The target was a DUF503 domain-containing protein from Bacillota.

Target sequence: MFIYLLEVELLLEDCYSLKDKRRIIRSILDYARNQLKISSCEISNHDTYNLTRLGFVTISNQRNLAKDMLEQWLERIISYYPVQLQHYIIEER

Starting nanobody, numbered sequentially along the chain: QVQLVESGGGLVQAGGSLRLSCAASGYTDIIYSVGWFRQAPGKEREGVAAMRLKDGRTLYADSVKGRFTISRDKGKNTVYLQMDSLKPEDTATYYCAALLKLSSSYGTQQWGQGTQVTVSS

Predicted starting complex, target first:
């Protein structure tokens, strides 16, 4: 059994209010939960308008499948949403 | 260090074509994927196309599917965006960006400076 964590730090482009921040973050987190069936949350930067850190966790009986799913999700986040990746961390837990 | 330089932007008539290039230099072995992004004035930046370099898997925005093609040089250091059937709505600054794997568990994204594409009616 393999558990993988993806953490991303994102700068939210054109974000001028907490309302704009919540809209973008909610869309990302809801897609992860509803479409990909992975656990997700905002980790920190809750009180800044344009910066957030998000976490995602998945499990598989195959190490490469768990890691590859999160890498594909990372690529989708940075391609689909109006965000700029500052850095990411991907770790087995 | 990785550097990305875009080229091939310009002014083109609607229905025309352009080919953008993203030339990568430096420690290019750490590049996991390359993507093209665009931003028009007053709009959010949006992803256009991306390619995972290890296997060539691609992603396209719905608005460009069938019109744009991402590809790469046989030398692996240049990624292209072929843009066909261009529309005025495609007018934007186009950026390439590379997702870098700095270690087995850590990475970042590197951006080019952008190239302007203007599609006139």
């Amino acid at each position: 059994m393999f558990i993988y964590l993806l953490e991303v730090e994102l700068l939210l482009e054109d974000c001028y209010s907490l309302k704009d921040k919540r809209r973008i973050i909610r869309s990302i987190l809801d897609y992860a939960r509803n479409q990909l069936k992975i656990s997700s949350c905002e980790i920190s930067n809750h009180d800044t308008y344009n910066l957030t850190r998000l976490g995602f966790v998945t499990i598989s009986n195959q190490r490469n499948l768990a890691k590859d799913m999160l890498e594909q999700w990372l690529e989708r986040i940075i391609s689909y949403y109006p965000v700029q990746l500052q850095h990411y961390i991907i770790e087995e837990r | 260090q990785v550097q990305l330089v875009e080229s091939g932007g310009g002014l083109v008539q609607a229905g025309g074509s352009l080919r953008l290039s993203c030339a990568a230099s430096g420690y290019t072995d750490i590049i996991y994927s390359v993507g093209w992004f665009r931003q028009a004035p007053g709009k959010e930046r949006e992803g256009v196309a991306a390619m995972r370099l290890k296997d060539g898997r691609t992603l396209y925005a719905d608005s460009v599917k069938g019109r744009f093609t991402i590809s790469r040089d046989k030398g692996k250091n240049t990624v292209y965006l072929q843009m066909d059937s261009l529309k005025p709505e495609d007018t934007a600054t186009y950026y390439c960006a590379a997702l870098l794997k700095l270690s087995s568990s850590y990475g970042t994204q590197q951006w080019g400076q952008g190239t302007q594409v203007t599609v006139s009616s």

Every structure and every effect on binding here was computed, as a model's judgment of the interface, and none was measured.

The first variant changed the binder's Leu100 to Pro and Tyr106 to Trp, both in CDR3, and we'd expect it to bind far more weakly than the starting design. Leu100 had only grazed the target's Tyr88, while Tyr106 lay against the target's His87 and Ile89. The model could not place the variant reliably. Proline may have distorted the loop, or tryptophan may have been too large, but the pair could not be separated.

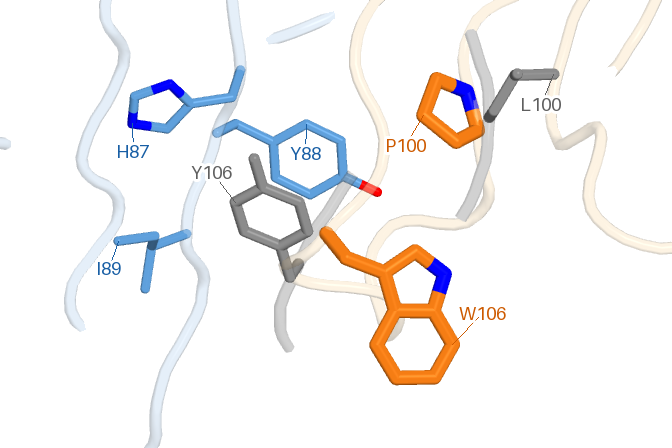
Leu100 to Pro and Tyr106 to Trp, overlaid on the earlier pose near target His87, Tyr88 and Ile89, with old side chains gray, new ones orange and target residues blue. In every panel, a dashed line is a polar contact in that particular model; some don't hold up in repeat predictions, and the text doesn't count them.

With Tyr32 to Ile in CDR1 and Ser104 to Gly in CDR3, predicted binding went up. Tyr32 had rested on the target's Glu71, whereas isoleucine just brushed its Tyr88, and position 104 lost its faint contact with target Lys67 and Ile90. The gains lay elsewhere: the binder's Arg52 and Lys54 formed salt bridges to Glu71 and Asp68, respectively, although its Tyr106 left Ile89. Perhaps the smaller residues let the loops settle differently. Both edits were carried into the running best.

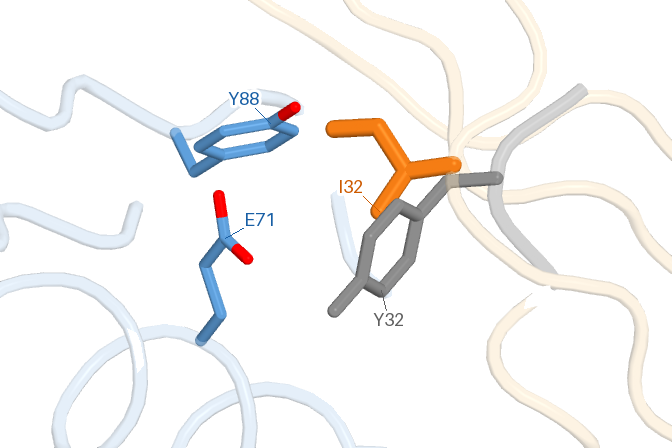
Tyr32 to Ile, with target Glu71 and Tyr88.

Given Tyr106 to Ser alone, the model expected diminished binding. The binder's ring had lain against His87 on the target's strand, and serine only skimmed His87, Tyr88 and Ile89. In CDR2, Arg57 replaced Lys54 in a salt bridge to target Asp68. In this background, the lost ring contact was the likeliest cost.

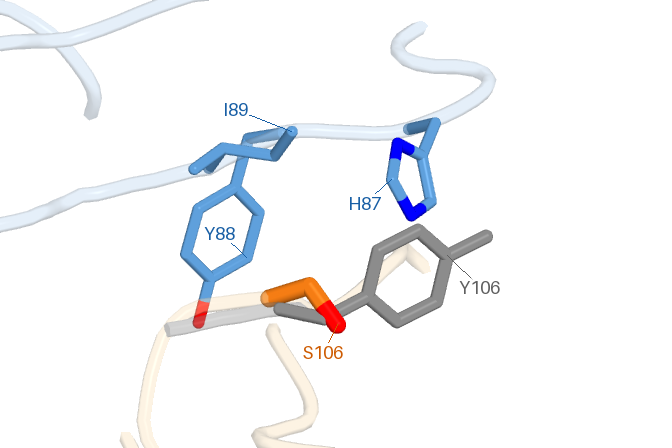
Tyr106 to Ser beside target His87, Tyr88 and Ile89.

Arg52 to Lys in CDR2, together with Ser105 to Thr in CDR3, greatly loosened the binder's predicted grip. Lysine kept the salt bridges to target Asp68 and Glu71. Threonine kept the main-chain pairing with target Ile90 and leaned on that residue, but lost serine's additional hydrogen bond to its backbone. The binder's Lys54 also let go of Asp68. These modest changes did not readily explain so large a drop.

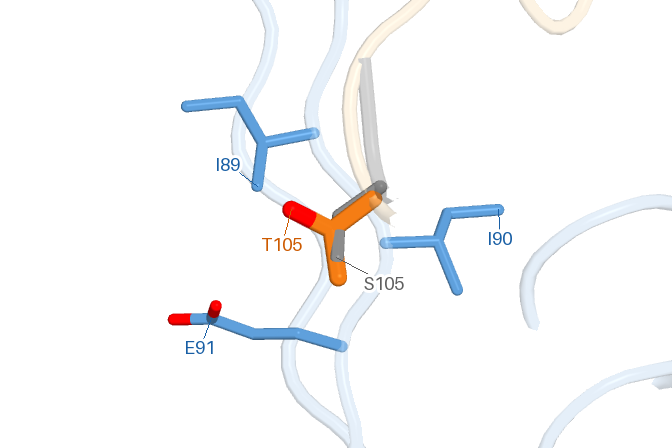
Ser105 to Thr, with target Ile89, Ile90 and Glu91.

The affinity call for Lys54 to Gly with Gly107 to Arg was sharply down, and no trustworthy pose emerged. The first edit removed the CDR2 charge that had paired with target Asp68. The second put a long side chain where CDR3 hydrogen-bonded, backbone to backbone, with target Tyr88. Such close pairing may have left little room, though either edit could have done the damage.

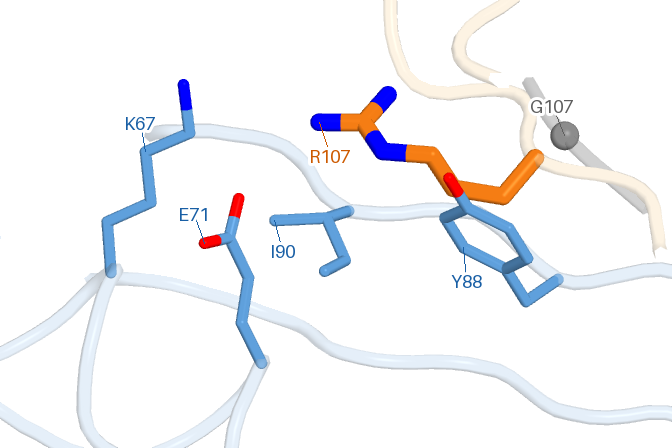
Gly107 to Arg, overlaid on the earlier pose among target Lys67, Glu71, Tyr88 and Ile90.

For the Leu100 to Tyr variant, we'd expect much weaker binding than the running best's. The binder's Leu100 had hydrogen-bonded to target Tyr88 through its backbone, which tyrosine could in principle also do, yet the complex no longer modelled convincingly. The contacts did not explain this. Leucine may have helped hold CDR3 in shape.

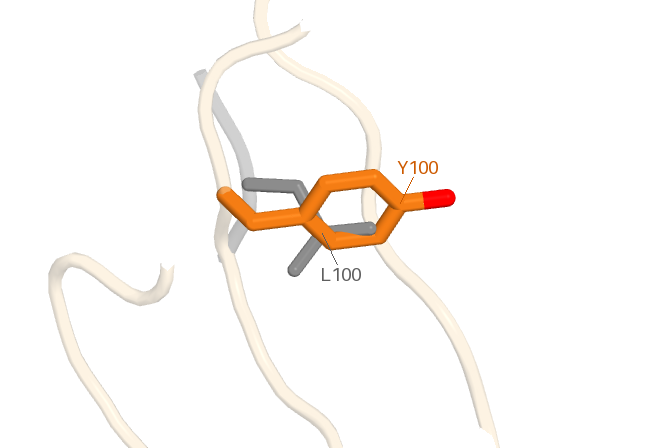
Leu100 to Tyr, overlaid on the earlier pose, with no target residue near enough to draw.

When Ser33 to Asn in CDR1 was combined with Tyr106 to Ile, predicted binding fell steeply. The binder's Ser33 had hydrogen-bonded to Glu75 on the target's helix, and its Tyr106 had lain against His87. Asparagine offers hydrogen bonds at a different reach, and branched isoleucine is a poor mimic of a flat ring. Without a dependable pose, neither could be singled out.

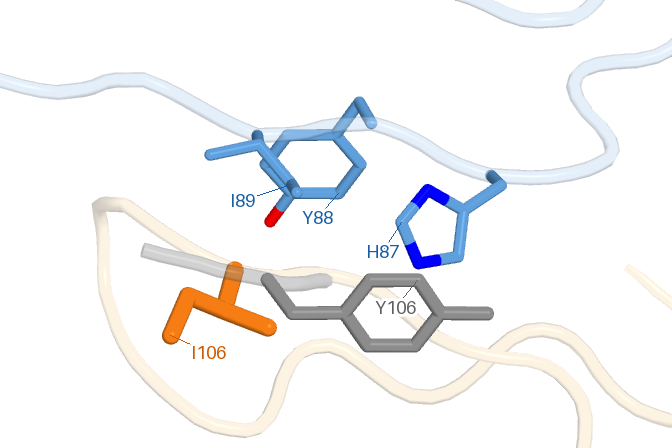
Tyr106 to Ile next to target His87, Tyr88 and Ile89.

Given Ser105 to Trp and Gln109 to Ile, both in CDR3, the model expected weaker binding. Tryptophan kept the main-chain pairing with target Ile90 and spread across Ile90, Glu91 and Glu92, but gave up serine's extra hydrogen bond. Isoleucine sat against target Leu85, as glutamine had. Threonine at 105 had lost the same bond, so serine's small hydroxyl may have suited this spot better than added surface did.

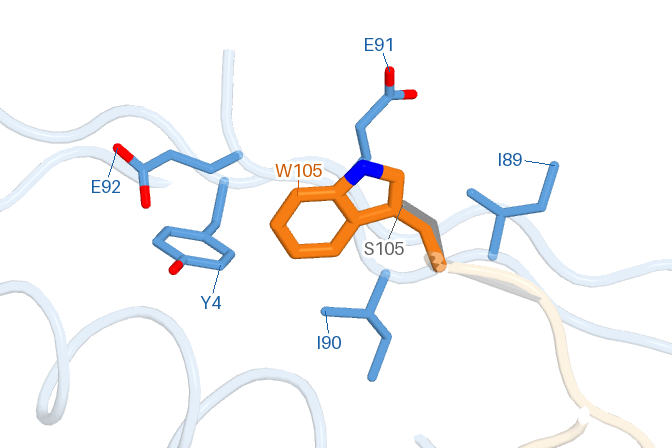
Ser105 to Trp, with target Tyr4, Ile89, Ile90, Glu91 and Glu92.

Changing the binder's Leu100 to Phe and Tyr106 to Trp left its modelled hold much looser. With no credible placement, neither the backbone bond from 100 to target Tyr88 nor the contact from 106 to target His87 could be followed. Tyrosine at 100 had been costly alone, so another ring there was a reasonable suspect, though tryptophan could have contributed.

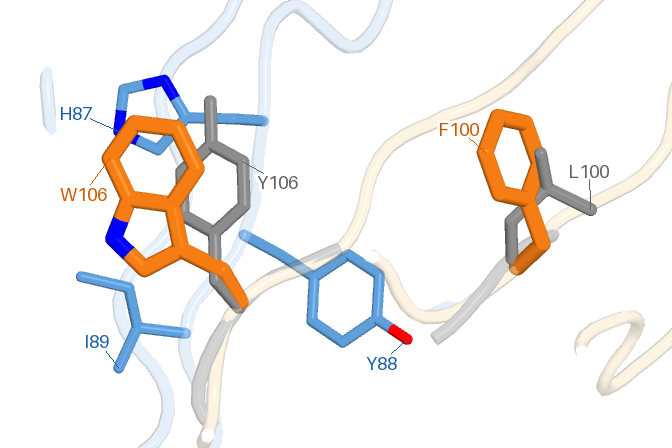
Leu100 to Phe and Tyr106 to Trp, with target His87, Tyr88 and Ile89.

For Ser33 to Tyr, the affinity prediction pointed up. The binder traded serine's hydrogen bond to Glu75 for a ring lying along the target's Glu71, Gln72 and Glu75. Its Ile32 also reached Glu71 and its Leu59 met Arg76, while its Arg52 lost the bridge to Glu71. Glutamate and glutamine have aliphatic stems that a ring can cover, which plausibly outweighed the lost polar contacts. Tyr33 joined the running best.

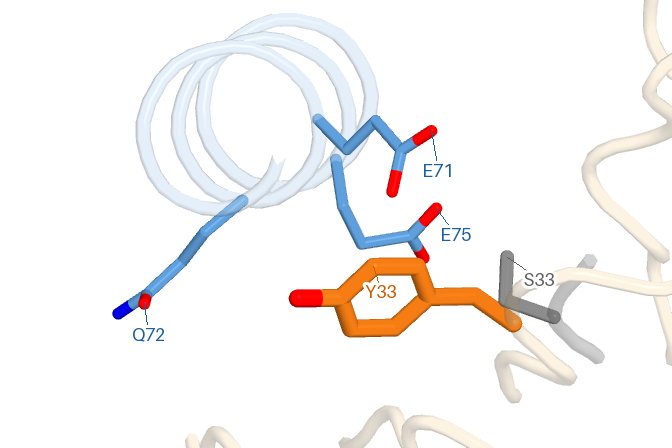
Ser33 to Tyr alongside target Glu71, Gln72 and Glu75.

For the variant with Tyr33 to Trp and Leu99 to Phe, we'd expect binding far below the running best's. The binder's Tyr33 had covered part of the helix, while Leu99 in CDR3 nestled against the target's helical Leu74 and strand residue Tyr88. Enlarging both left the model without a reliable complex, perhaps because one or both crowded the helix.

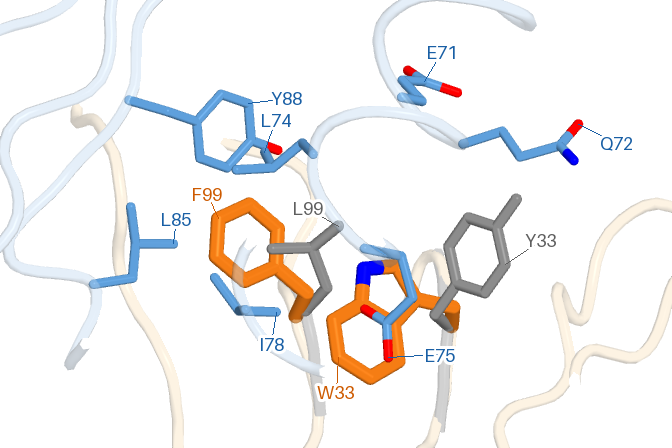
Tyr33 to Trp and Leu99 to Phe, overlaid on the earlier pose by target Glu71, Gln72, Leu74, Glu75, Ile78, Leu85 and Tyr88.

With Ile32 to Tyr and Tyr33 to Ser, predicted binding dropped a long way. These reversions removed the isoleucine that touched target Glu71 and the ring along the helix, and no convincing pose remained. The variant differed from the earlier Ile32, Ser33, Gly104 design only at position 32. That design had docked well, suggesting that isoleucine mattered, at least when Gly104 was present.

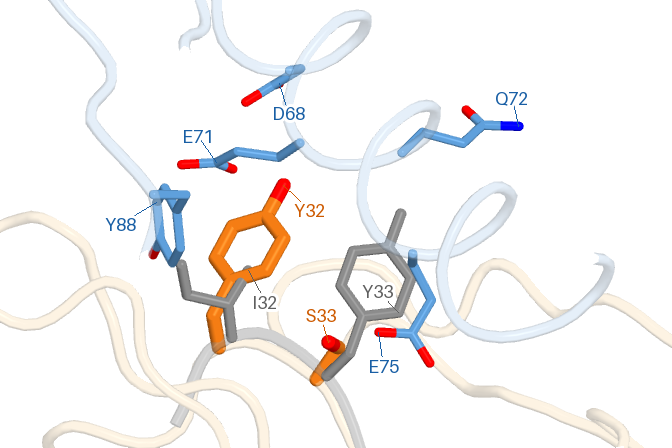
Ile32 to Tyr and Tyr33 to Ser, overlaid on the earlier pose near target Asp68, Glu71, Gln72, Glu75 and Tyr88.

Given Tyr106 to Ala and Gly107 to Ser, the model expected greatly diminished binding and could not settle on a pose. Alanine removed the ring that had met target His87, and serine added a side chain where the binder's backbone paired with Tyr88. Even a small addition at 107 may have disturbed that pairing, although the loss at 106 confounded this reading.

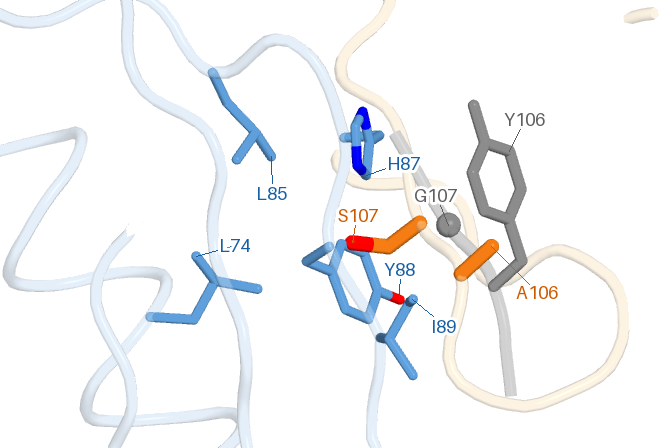
Tyr106 to Ala and Gly107 to Ser, overlaid on the earlier pose with target Leu74, Leu85, His87, Tyr88 and Ile89.

Arg57 to Ser in CDR2, together with Tyr106 to Ser, tightened the predicted grip. Arg57 had only grazed target Gln72, and its replacement made no lasting contact. Position 106 moved from target His87 to Ile89. The binder's Tyr33 left Glu71 and Gln72 to lie against Ile78 and hydrogen-bond to Ser79, its Ile32 left Glu71, and its framework Gln39 gained a hydrogen bond to Asp14. Ser106 alone had been unfavorable earlier, so the benefit probably depended on Ser57, on Tyr33 now being present, or on both. Both edits were carried forward.

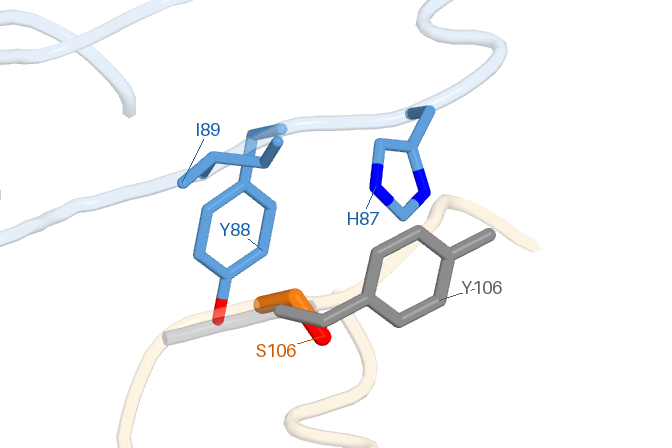
Tyr106 to Ser, with target His87, Tyr88 and Ile89.

The computed affinity for Tyr33 to Ser came out lower. Serine recovered its hydrogen bond to target Glu75 but could not replace the ring's contact with Ile78 or its bond to Ser79. The binder also lost salt bridges from Arg52 to Glu75 and from Glu44 to Arg23, and its Glu44 came close to the like-charged Asp14. A regained backbone bond from its Gly47 to Ser79 evidently did not compensate. Tyrosine had now been preferred in two backgrounds.

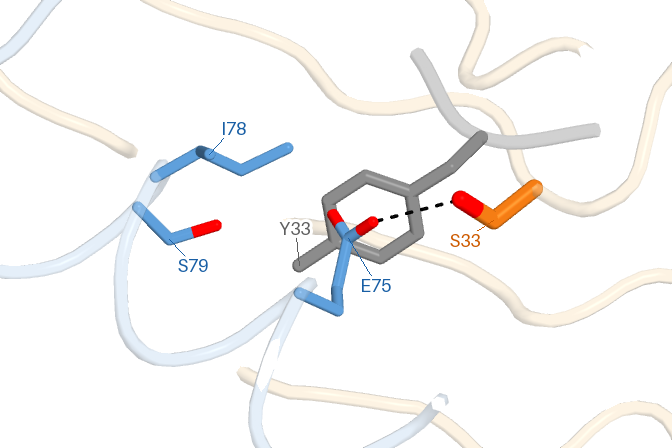
Tyr33 to Ser facing target Glu75, Ile78 and Ser79.

For the Leu99 to Ser variant, we'd expect binding to be far weaker than the running best's. The binder's leucine had fitted among the target's Leu74, Ile78 and Tyr88, a hydrophobic patch spanning helix and strand. A short polar side chain could hardly cover that patch, and the model found no dependable pose. This single edit argued that Leu99 was an anchor.

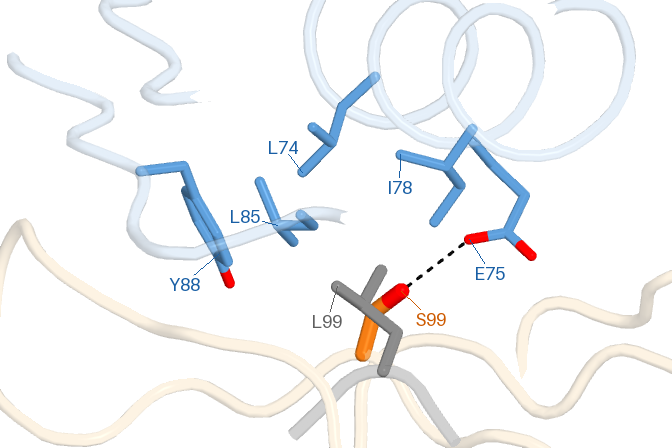
Leu99 to Ser, overlaid on the earlier pose among target Leu74, Glu75, Ile78, Leu85 and Tyr88.

With Tyr33 to Phe and Gly107 to Tyr, predicted binding went down heavily. Tyr107 lodged among target Leu74, Glu75, Ile78, Leu85 and Tyr88 and hydrogen-bonded to Glu75, but the backbone pairing with Tyr88 was gone and the pose shifted. Phe33 touched target Glu75, Arg76 and Ser79, with no hydroxyl to bond to the serine. The binder's Phe37 moved from Ile78 to Tyr80 and Tyr81. The new ring at 107 may have gained its contacts by displacing the rest of the binder.

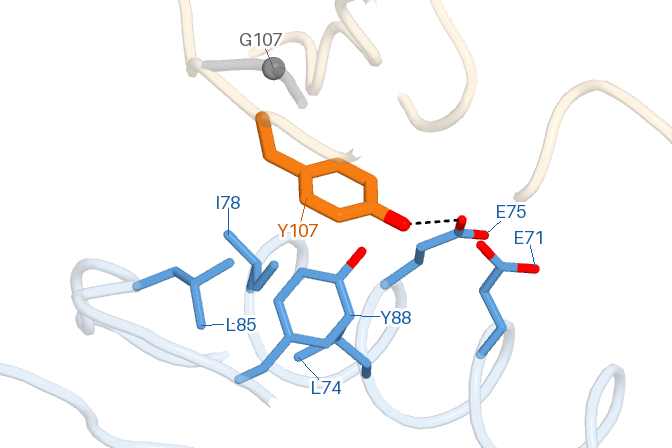
Gly107 to Tyr, with the old binder overlaid on the new pose, among target Glu71, Leu74, Glu75, Ile78, Leu85 and Tyr88.

Given Ser106 to Tyr and Thr108 to Tyr, the model expected much poorer binding and offered no reliable placement. The binder's Ser106 had touched target Ile89, and its Thr108 had hydrogen-bonded to the backbone of Gln86. Earlier designs had accommodated Tyr106, so suspicion fell more on 108, where tyrosine would carry the hydroxyl much farther out, but that edit was not tested alone.

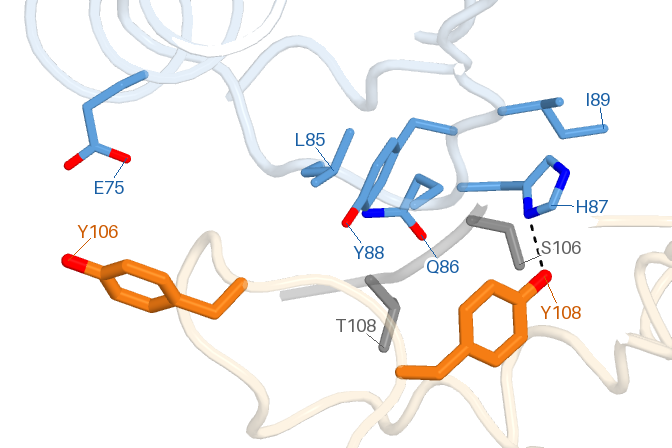
Ser106 to Tyr and Thr108 to Tyr, with target Glu75 and the strand from Leu85 to Ile89.

The best design overall carried Tyr32 to Ile, Ser33 to Tyr, Arg57 to Ser, Ser104 to Gly and Tyr106 to Ser. It was predicted to bind far better than the starting nanobody, with a confidently modelled interface.

Final sequence: QVQLVESGGGLVQAGGSLRLSCAASGYTDIIIYVGWFRQAPGKEREGVAAMRLKDGSTLYADSVKGRFTISRDKGKNTVYLQMDSLKPEDTATYYCAALLKLSGSSGTQQWGQGTQVTVSS

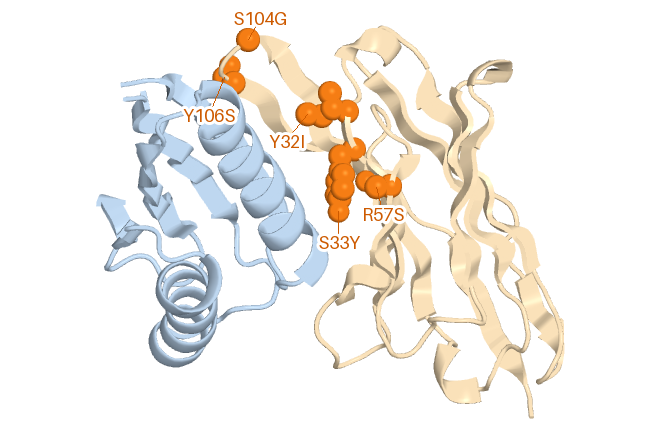
The whole final complex, with the target pale blue, the binder pale orange and side chains that differ from the start as orange spheres.

The predictions favored a binder that paired CDR3 with the target's strand from Leu85 to Ile90 while covering the neighboring helix. Along the strand, that meant small residues, with Ser105 against Ile90, Gly107 against Tyr88 and Thr108 against Gln86, followed by Gln109 bonding to the backbone of Leu85. The target's Leu74, Ile78 and Tyr88 called for a hydrophobic side chain such as the binder's Leu99, while its Glu75, Ile78 and Ser79 suited Tyr33, with a ring for packing and a hydroxyl for hydrogen bonding. Around these, the binder's Phe37 covered Ile78, its Gln39 bonded to Asp14, and its Arg52, Arg45 and Glu44 complemented the target's Glu75, Glu13 and Arg23, respectively.

The predictions also leaned toward isoleucine at binder position 32 and leucine at 100, while the preference at 106 depended on the rest of the design. The clearest things to avoid were serine at 99, tyrosine at 100 and shrinking Tyr33 to serine. Every variant that replaced Ser105, Gly107 or Thr108 also fared worse, though always alongside another edit, and extra bulk there never made up for lost hydrogen bonds to the strand.